Mutating a minibinder against the DNA-binding protein Ner

The target, Ner from Pseudomonadota: MNKKNQQVPLDWHRADIVAALHKRGWSLRGLSVHHGYKTPTALNNALDRKWPKGQKIIADAIGIPPEEIWPSRYGSDFTHSFAHVHK

The starting binder: SRQELLDELRQMIANGQFDAFERKIDSLGFSEKERNYLEKYQELAQIKADGGDVKEDEIELIFMEVARALLQ

Predicted starting complex, target first:
Amino acid sequence: MNKKNQQVPLDWHRADIVAALHKRGWSLRGLSVHHGYKTPTALNNALDRKWPKGQKIIADAIGIPPEEIWPSRYGSDFTHSFAHVHK
Amino acid sequence: SRQELLDELRQMIANGQFDAFERKIDSLGFSEKERNYLEKYQELAQIKADGGDVKEDEIELIFMEVARALLQ
Repeated sequence: MNKKNQQVPLDWHRADIVAALHKRGWSLRGLSVHHGYKTPTALNNALDRKWPKGQKIIADAIGIPPEEIWPSRYGSDFTHSFAHVHK
Repeated sequence: SRQELLDELRQMIANGQFDAFERKIDSLGFSEKERNYLEKYQELAQIKADGGDVKEDEIELIFMEVARALLQ
């Protein structure tokens, strides 16, 4: 049995982020230029560090919320559940 | 002097004068390696201004690589 008895928020691997962008017709370089950054490497910074604006740009291009791509940066876990009873 | 040039470049970034900074470094004949460091300096400053988690020391370390190359 592996270590699945602990909830650990798992960010997407950078390779998965790049692949998801590519499936939508984007590269990080193309998206950086499209959004007016001076360097084509600008959005790589969202892979390396917390940067909510860059994370939103990438997430919007993929079509999912940024907290799904980087759950560790948004603090989700089961103790923050609205699913527990408020009946 | 070279220190005065470096201070001027830093002040341009602090004032958000990115287009002027780019024109200035183009006019001064920096090597491609030096220009790459200067462009990275500009990029990190922009990301920090956008709310990215960039430490000031990280930005200054990159700028110091340019200064070191210029003063060699």

All structures and binding effects here were computed, not measured.

1. The first design changed binder isoleucine 47 to leucine and valine 54 to serine. Ile47 had packed against target Asn45 and Trp51, and Val54 against target Arg49. Compared with the starting incumbent, the pair was predicted to reduce affinity sharply. Leu47 kept its neighbours and added Arg49, but Ser54 only grazed that arginine. Lost nonpolar packing at 54 or a poorly fitting leucine could have been responsible.

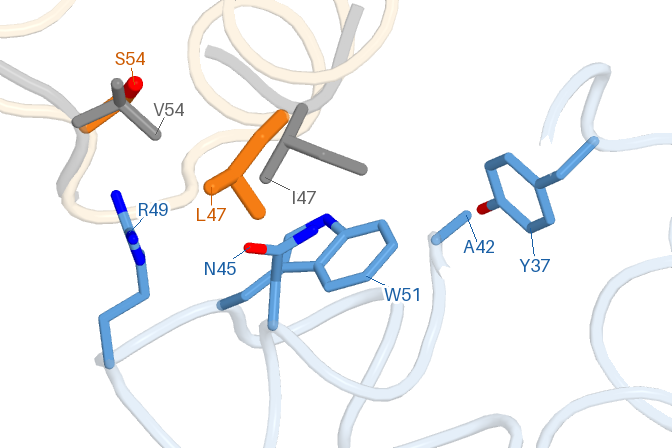
Isoleucine 47 to leucine and valine 54 to serine near target Asn45, Arg49 and Trp51, with old side chains gray, new ones orange and target residues blue. Dashes in these pictures mark polar contacts in a single prediction; the text counts only contacts that most of the models share.

2. Glutamate 39 to arginine came with glutamate 58 to arginine. Glu39 had brushed target Thr39, while Glu58 had a salt bridge to target Arg49. The variant's predicted affinity decreased. Arg58 now faced a like charge, probably replacing attraction with repulsion, and binder Glu22 lost its salt bridge to target Lys38.

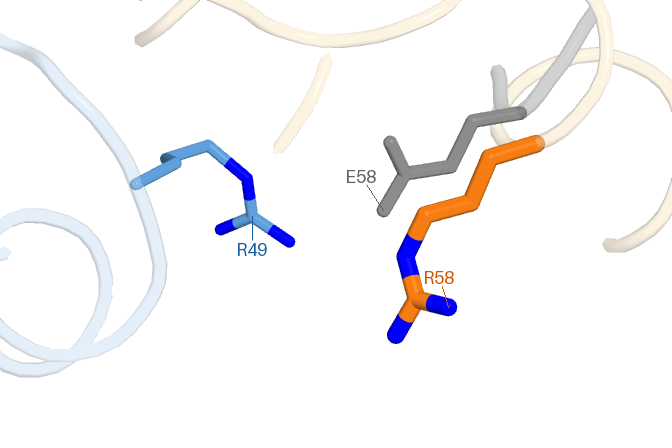
Glutamate 58 to arginine beside target Arg49.

3. Next were glutamate 43 to valine and aspartate 50 to glutamine. Glu43 had hydrogen-bonded to target Thr39, Thr41 and Asn45; Asp50 had hydrogen-bonded to target Tyr37 and paired with Lys53. The variant was modelled to bind worse. Val43 merely packed on target Ala42, and Gln50 bonded to target Trp51 but formed no salt bridge. Losing the carboxylates' polar contacts probably outweighed the gains.

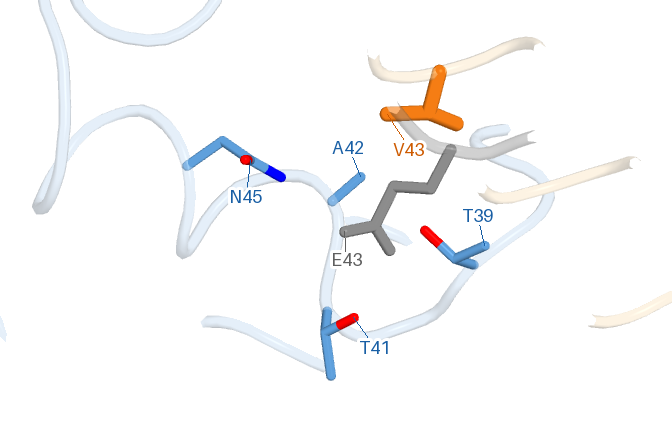
Glutamate 43 to valine near target Thr39, Thr41, Ala42 and Asn45.

4. Alanine 45 to glycine accompanied isoleucine 47 to valine. Ala45 had no steady target contact, and Ile47 rested on target Asn45 and Trp51. The prediction was a better binder, which became the incumbent. Val47 kept the same partners, Gly45 made no steady contact, and binder Gln46 gained a hydrogen bond to the backbone of target Lys38. A smaller side chain may have let the helix settle closer, though neither mutation was tested alone.

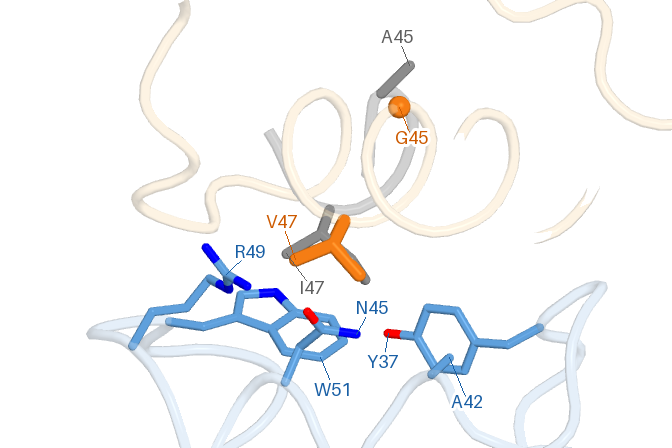
Isoleucine 47 to valine and alanine 45 to glycine near target Asn45 and Trp51.

5. This design combined glutamine 42 to alanine, glutamate 43 to aspartate, aspartate 50 to threonine and valine 54 to threonine. On the target, Gln42 had touched Lys38, Glu43 the patch around Thr41, Asp50 the Tyr37, Trp51 and Lys53 cluster, and Val54 Arg49. The set was predicted to reduce affinity greatly, and no reliable pose emerged. Asp43 may have been too short, and Thr50 lacked the charge for Lys53.

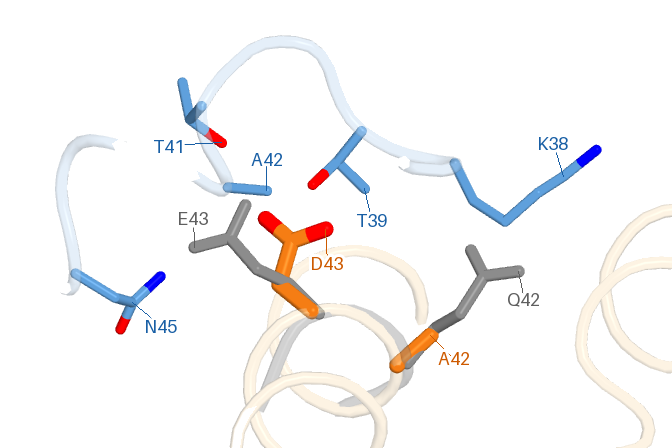
Glutamate 43 to aspartate and glutamine 42 to alanine, overlaid on the earlier pose near target Lys38, Thr39, Thr41 and Asn45.

6. Methionine 12 to leucine was paired with glutamate 43 to tyrosine. Met12 had no steady target contact, whereas Glu43 bonded to target Thr39, Thr41 and Asn45. Computed affinity fell steeply, and the binder could not be placed with confidence. The likelier culprit was the bulky ring replacing a carboxylate in that polar patch.

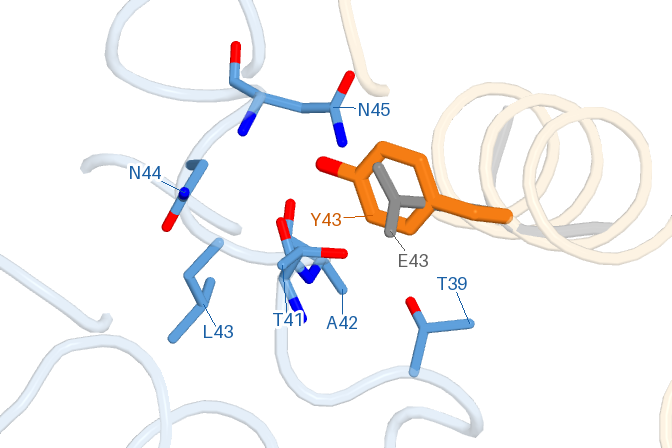
Glutamate 43 to tyrosine, overlaid on the earlier pose near target Thr39, Thr41 and Asn45.

7. The mutations were glutamate 22 to aspartate, aspartate 50 to tyrosine, aspartate 53 to glutamate and valine 54 to glutamate. Glu22 and Asp50 had paired with target Lys38 and Lys53, while Asp53 and Val54 lay against target Lys50 and Arg49. The variant was expected to bind far worse, with no trustworthy pose. Extra acid in the loop did not rescue it, and Tyr50 may have crowded its site.

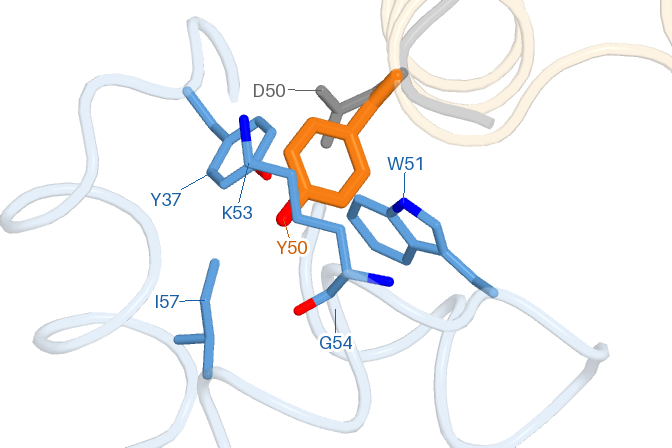
Aspartate 50 to tyrosine, overlaid on the earlier pose near target Tyr37, Trp51 and Lys53.

8. Glutamate 22 to glycine came with valine 47 to glutamate. Glu22 had paired with target Lys38, and Val47 had packed on target Asn45 and Trp51. The predicted verdict was a much worse binder, its placement uncertain. Burying a charge beside the tryptophan was plausibly costly, and glycine could also have loosened the binder's second helix.

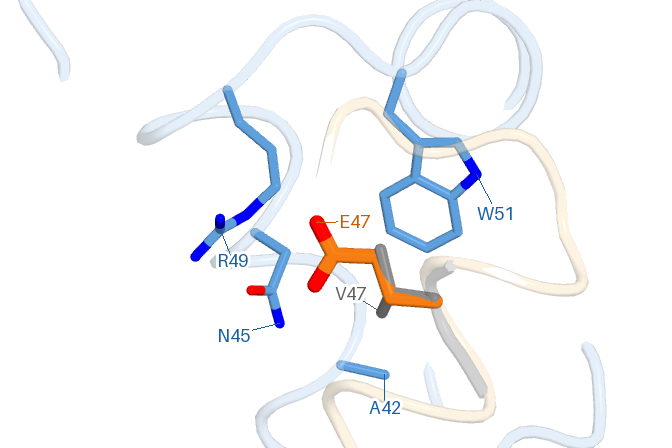
Valine 47 to glutamate, overlaid on the earlier pose near target Asn45 and Trp51.

9. This design took aspartate 19 to valine, glutamate 22 to lysine, glutamate 43 to valine and valine 47 to alanine. Asp19 and Glu22 had salt bridges to target Lys38, while Glu43 and Val47 both met target Asn45. The mutations were predicted to weaken binding severely and left no dependable pose. Removing acids, placing lysine near lysine and thinning the packing could all have contributed.

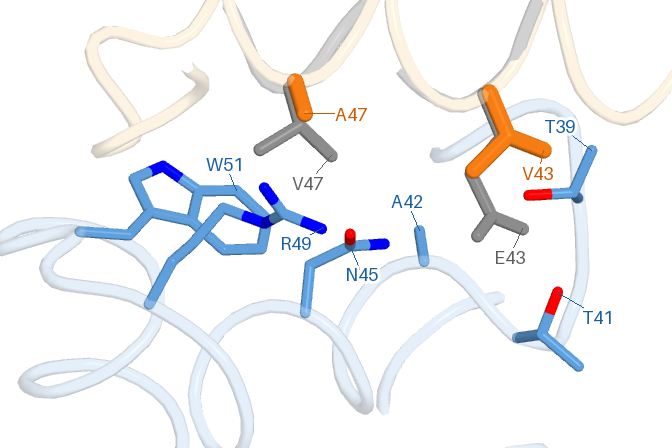
Glutamate 43 to valine and valine 47 to alanine, overlaid on the earlier pose near target Thr41, Asn45 and Trp51.

10. Glutamate 22 to tyrosine accompanied leucine 44 to alanine. Glu22 had paired with target Lys38, and Leu44 had skimmed target Asn45 and Arg49. Predicted affinity was roughly maintained, and the incumbent stayed. Tyr22 packed on Lys38 without a salt bridge, Ala44 made no steady contact, and binder Gln46 lost its bond to the Lys38 backbone. The charge at 22 therefore looked dispensable.

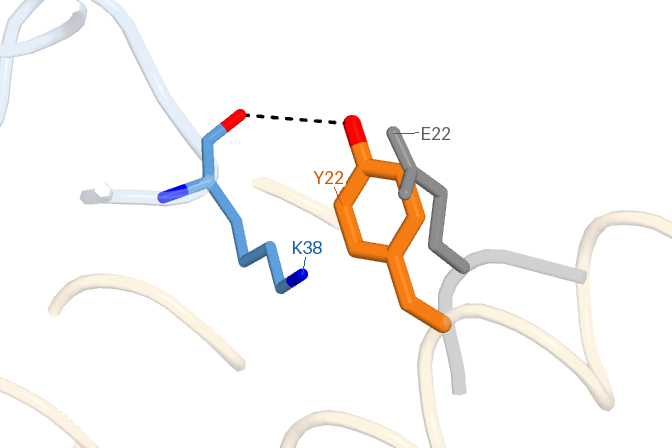
Glutamate 22 to tyrosine beside target Lys38.

11. Next came phenylalanine 18 to glutamate and glutamine 46 to tryptophan. Phe18 had grazed target Lys38; Gln46 had packed on target Tyr37 and Lys38 and bonded to the latter's backbone. The variant was modelled to bind much worse. Glu18 packed on Lys38 and Trp46 on target Tyr37 and Ala42, but binder Glu22 lost its salt bridge and Asp50 its bond to Tyr37. Binder Lys40 also approached target Arg49, a like charge. The large ring may have shifted the interface.

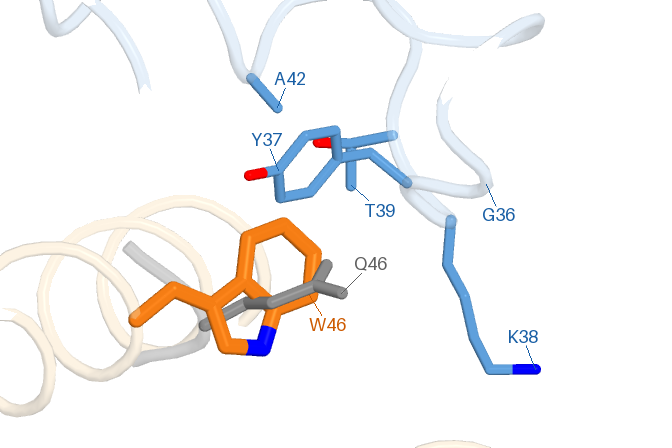
Glutamine 46 to tryptophan near target Tyr37, Lys38 and Ala42.

12. Glutamate 22 to glutamine was combined with aspartate 50 to glutamate. Glu22 had paired with target Lys38; Asp50 had bonded to target Tyr37 and Trp51 and paired with Lys53. The prediction was a better binder, and it took over as incumbent. Glu50 kept the Tyr37 bond, the salt bridge and the packing, but not the hydrogen bonds to Trp51, while Gln22 hardly reached Lys38. The longer acid may have fitted more comfortably, but the contacts did not explain the gain.

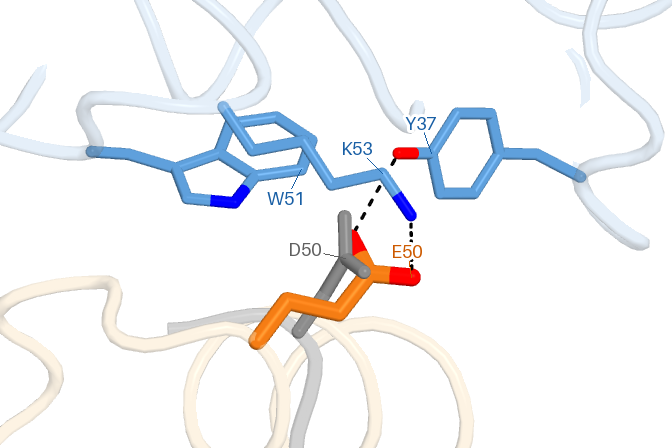
Aspartate 50 to glutamate near target Tyr37, Trp51 and Lys53.

13. This design changed glutamate 34 to glutamine, glutamate 39 to aspartate, glutamine 42 to leucine and isoleucine 62 to glutamine. Gln42 had packed on target Lys38, Glu39 had brushed target Thr39, and the others had no steady contact. The set was predicted to enhance affinity and became the incumbent. Leu42 still packed on Lys38, now joined by binder Gln22. Leucine may have suited the lysine's hydrocarbon stem, although no mutation could be credited individually.

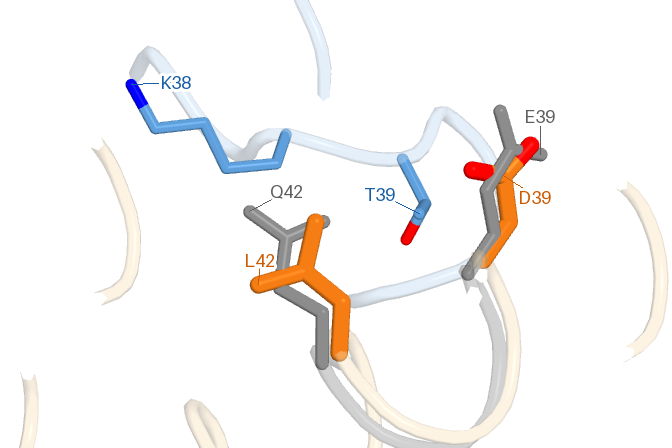
Glutamine 42 to leucine and glutamate 39 to aspartate near target Lys38 and Thr39.

14. Glutamate 43 to lysine came with glycine 52 to leucine, aspartate 53 to glutamate and valine 54 to isoleucine. Glu43 had bonded to target Thr39, Thr41 and Asn45, and the loop residues had lain along target Arg49 to Trp51. Computed affinity dropped sharply, with no convincing pose. Lysine could not accept hydrogen bonds as the carboxylate had, and the bulkier loop may have fitted poorly.

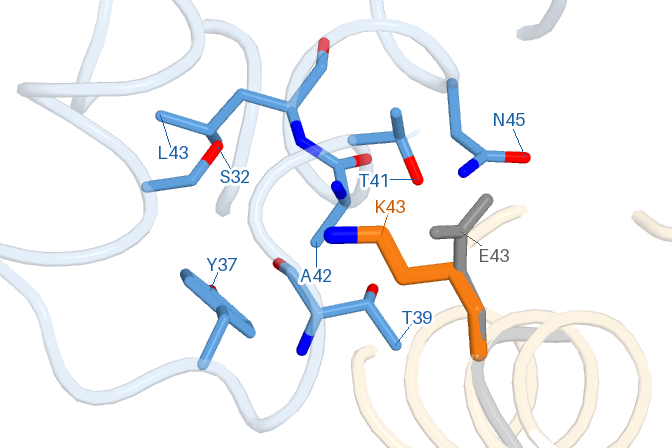
Glutamate 43 to lysine, overlaid on the earlier pose near target Thr39, Thr41 and Asn45.

15. Glutamine 46 to asparagine was paired with valine 47 to glycine. Gln46 had rested on target Tyr37, and Val47 on target Asn45 and Trp51. The variant was expected to bind far worse, and its pose was unresolved. Shortening both probably removed packing, and another glycine beside binder Gly45 may have destabilized the helix.

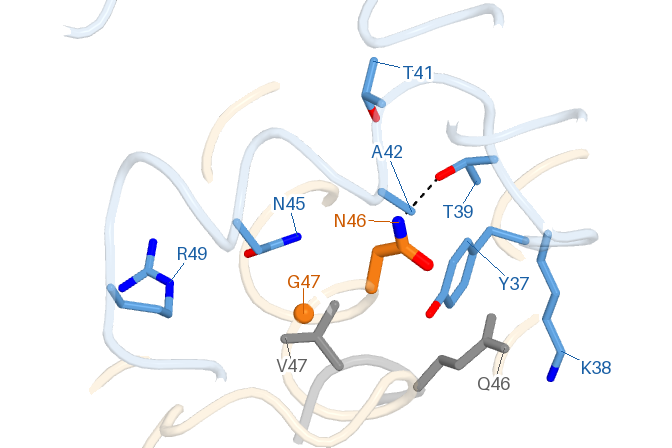
Valine 47 to glycine and glutamine 46 to asparagine near target Tyr37, Ala42 and Asn45.

16. Glutamate 50 to tyrosine accompanied aspartate 53 to glutamate. Glu50 had engaged target Tyr37, Trp51 and Lys53, while Asp53 had made backbone hydrogen bonds with target Arg49 and Lys50. The forecast was a much worse binder, without a reliable pose. Losing the acid at 50 was a plausible cause, but design 7 also carried both substitutions, so their effects remained entangled.

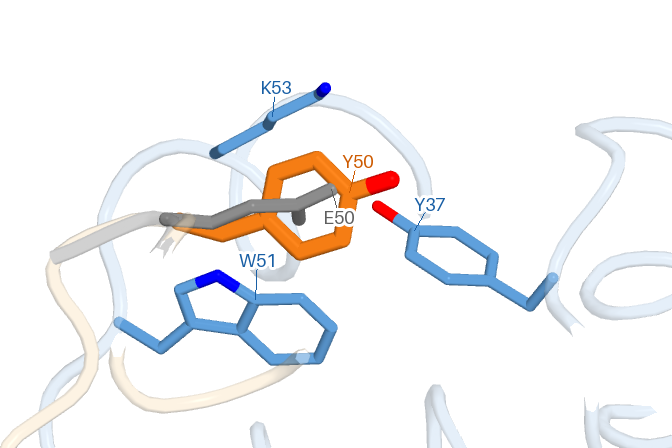
Glutamate 50 to tyrosine, overlaid on the earlier pose near target Tyr37, Trp51 and Lys53.

17. The mutations were aspartate 19 to leucine, leucine 42 to tyrosine, glycine 52 to glutamine and valine 54 to alanine. Asp19 and Leu42 had contacted target Lys38, Gly52 had grazed target Lys50 and Trp51, and Val54 had packed on target Arg49. Together they were predicted to reduce affinity greatly, leaving the pose uncertain. The lost salt bridge and an altered loop shape were both possible causes.

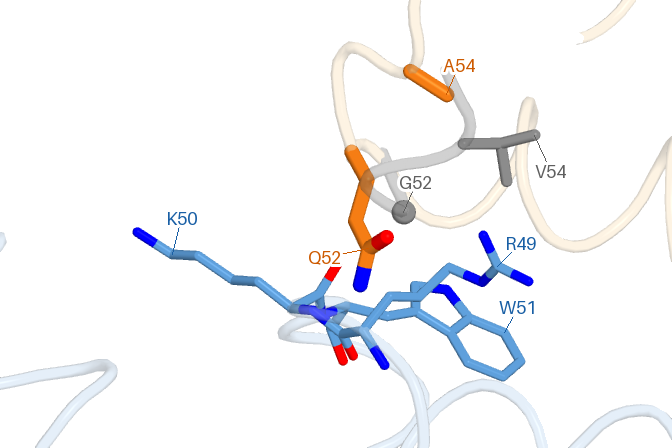
Glycine 52 to glutamine and valine 54 to alanine, overlaid on the earlier pose near target Arg49, Lys50 and Trp51.

Design 13, which carried forward the mutations of designs 4 and 12, was best overall. It had a confidently modelled interface and was predicted to bind far better than the start.

Its sequence: SRQELLDELRQMIANGQFDAFQRKIDSLGFSEKQRNYLDKYLELGQVKAEGGDVKEDEIELQFMEVARALLQ

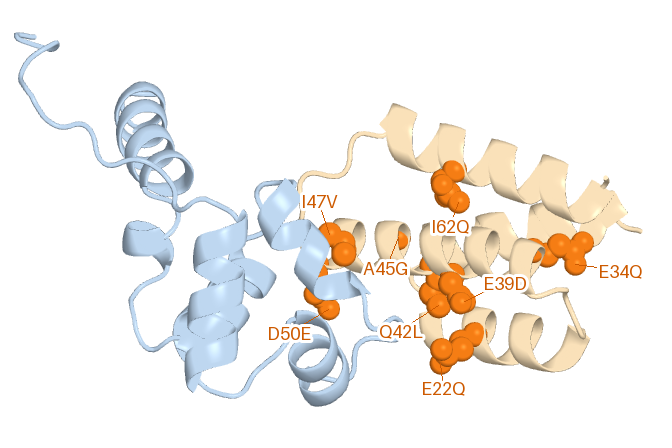
The final complex, with the target pale blue, the binder pale orange and side chains differing from the start as orange spheres.

The predictions favored a binder whose third helix offered Glu43 to target Thr39, Thr41 and Asn45, a compact valine at 47 to target Asn45 and Trp51, and an acid at 50, glutamate in the best design, to target Tyr37 and Lys53. Binder Gln46 packed on target Tyr37. Around target Lys38, they favored Asp19 with packing from Leu42, while position 22 could be neutral. Along target Arg49 and Lys50, they favored keeping the binder's Gly52, Asp53 and Val54 loop, with Glu58 as a counter-charge.

Since mutations always came in groups, these preferences are inferences. The predictions argued against removing the acids at 43 and 50, putting large rings at 43, 46 or 50, charging or hollowing out position 47, reworking the loop, and pointing positive charges at the target's lysines and arginine.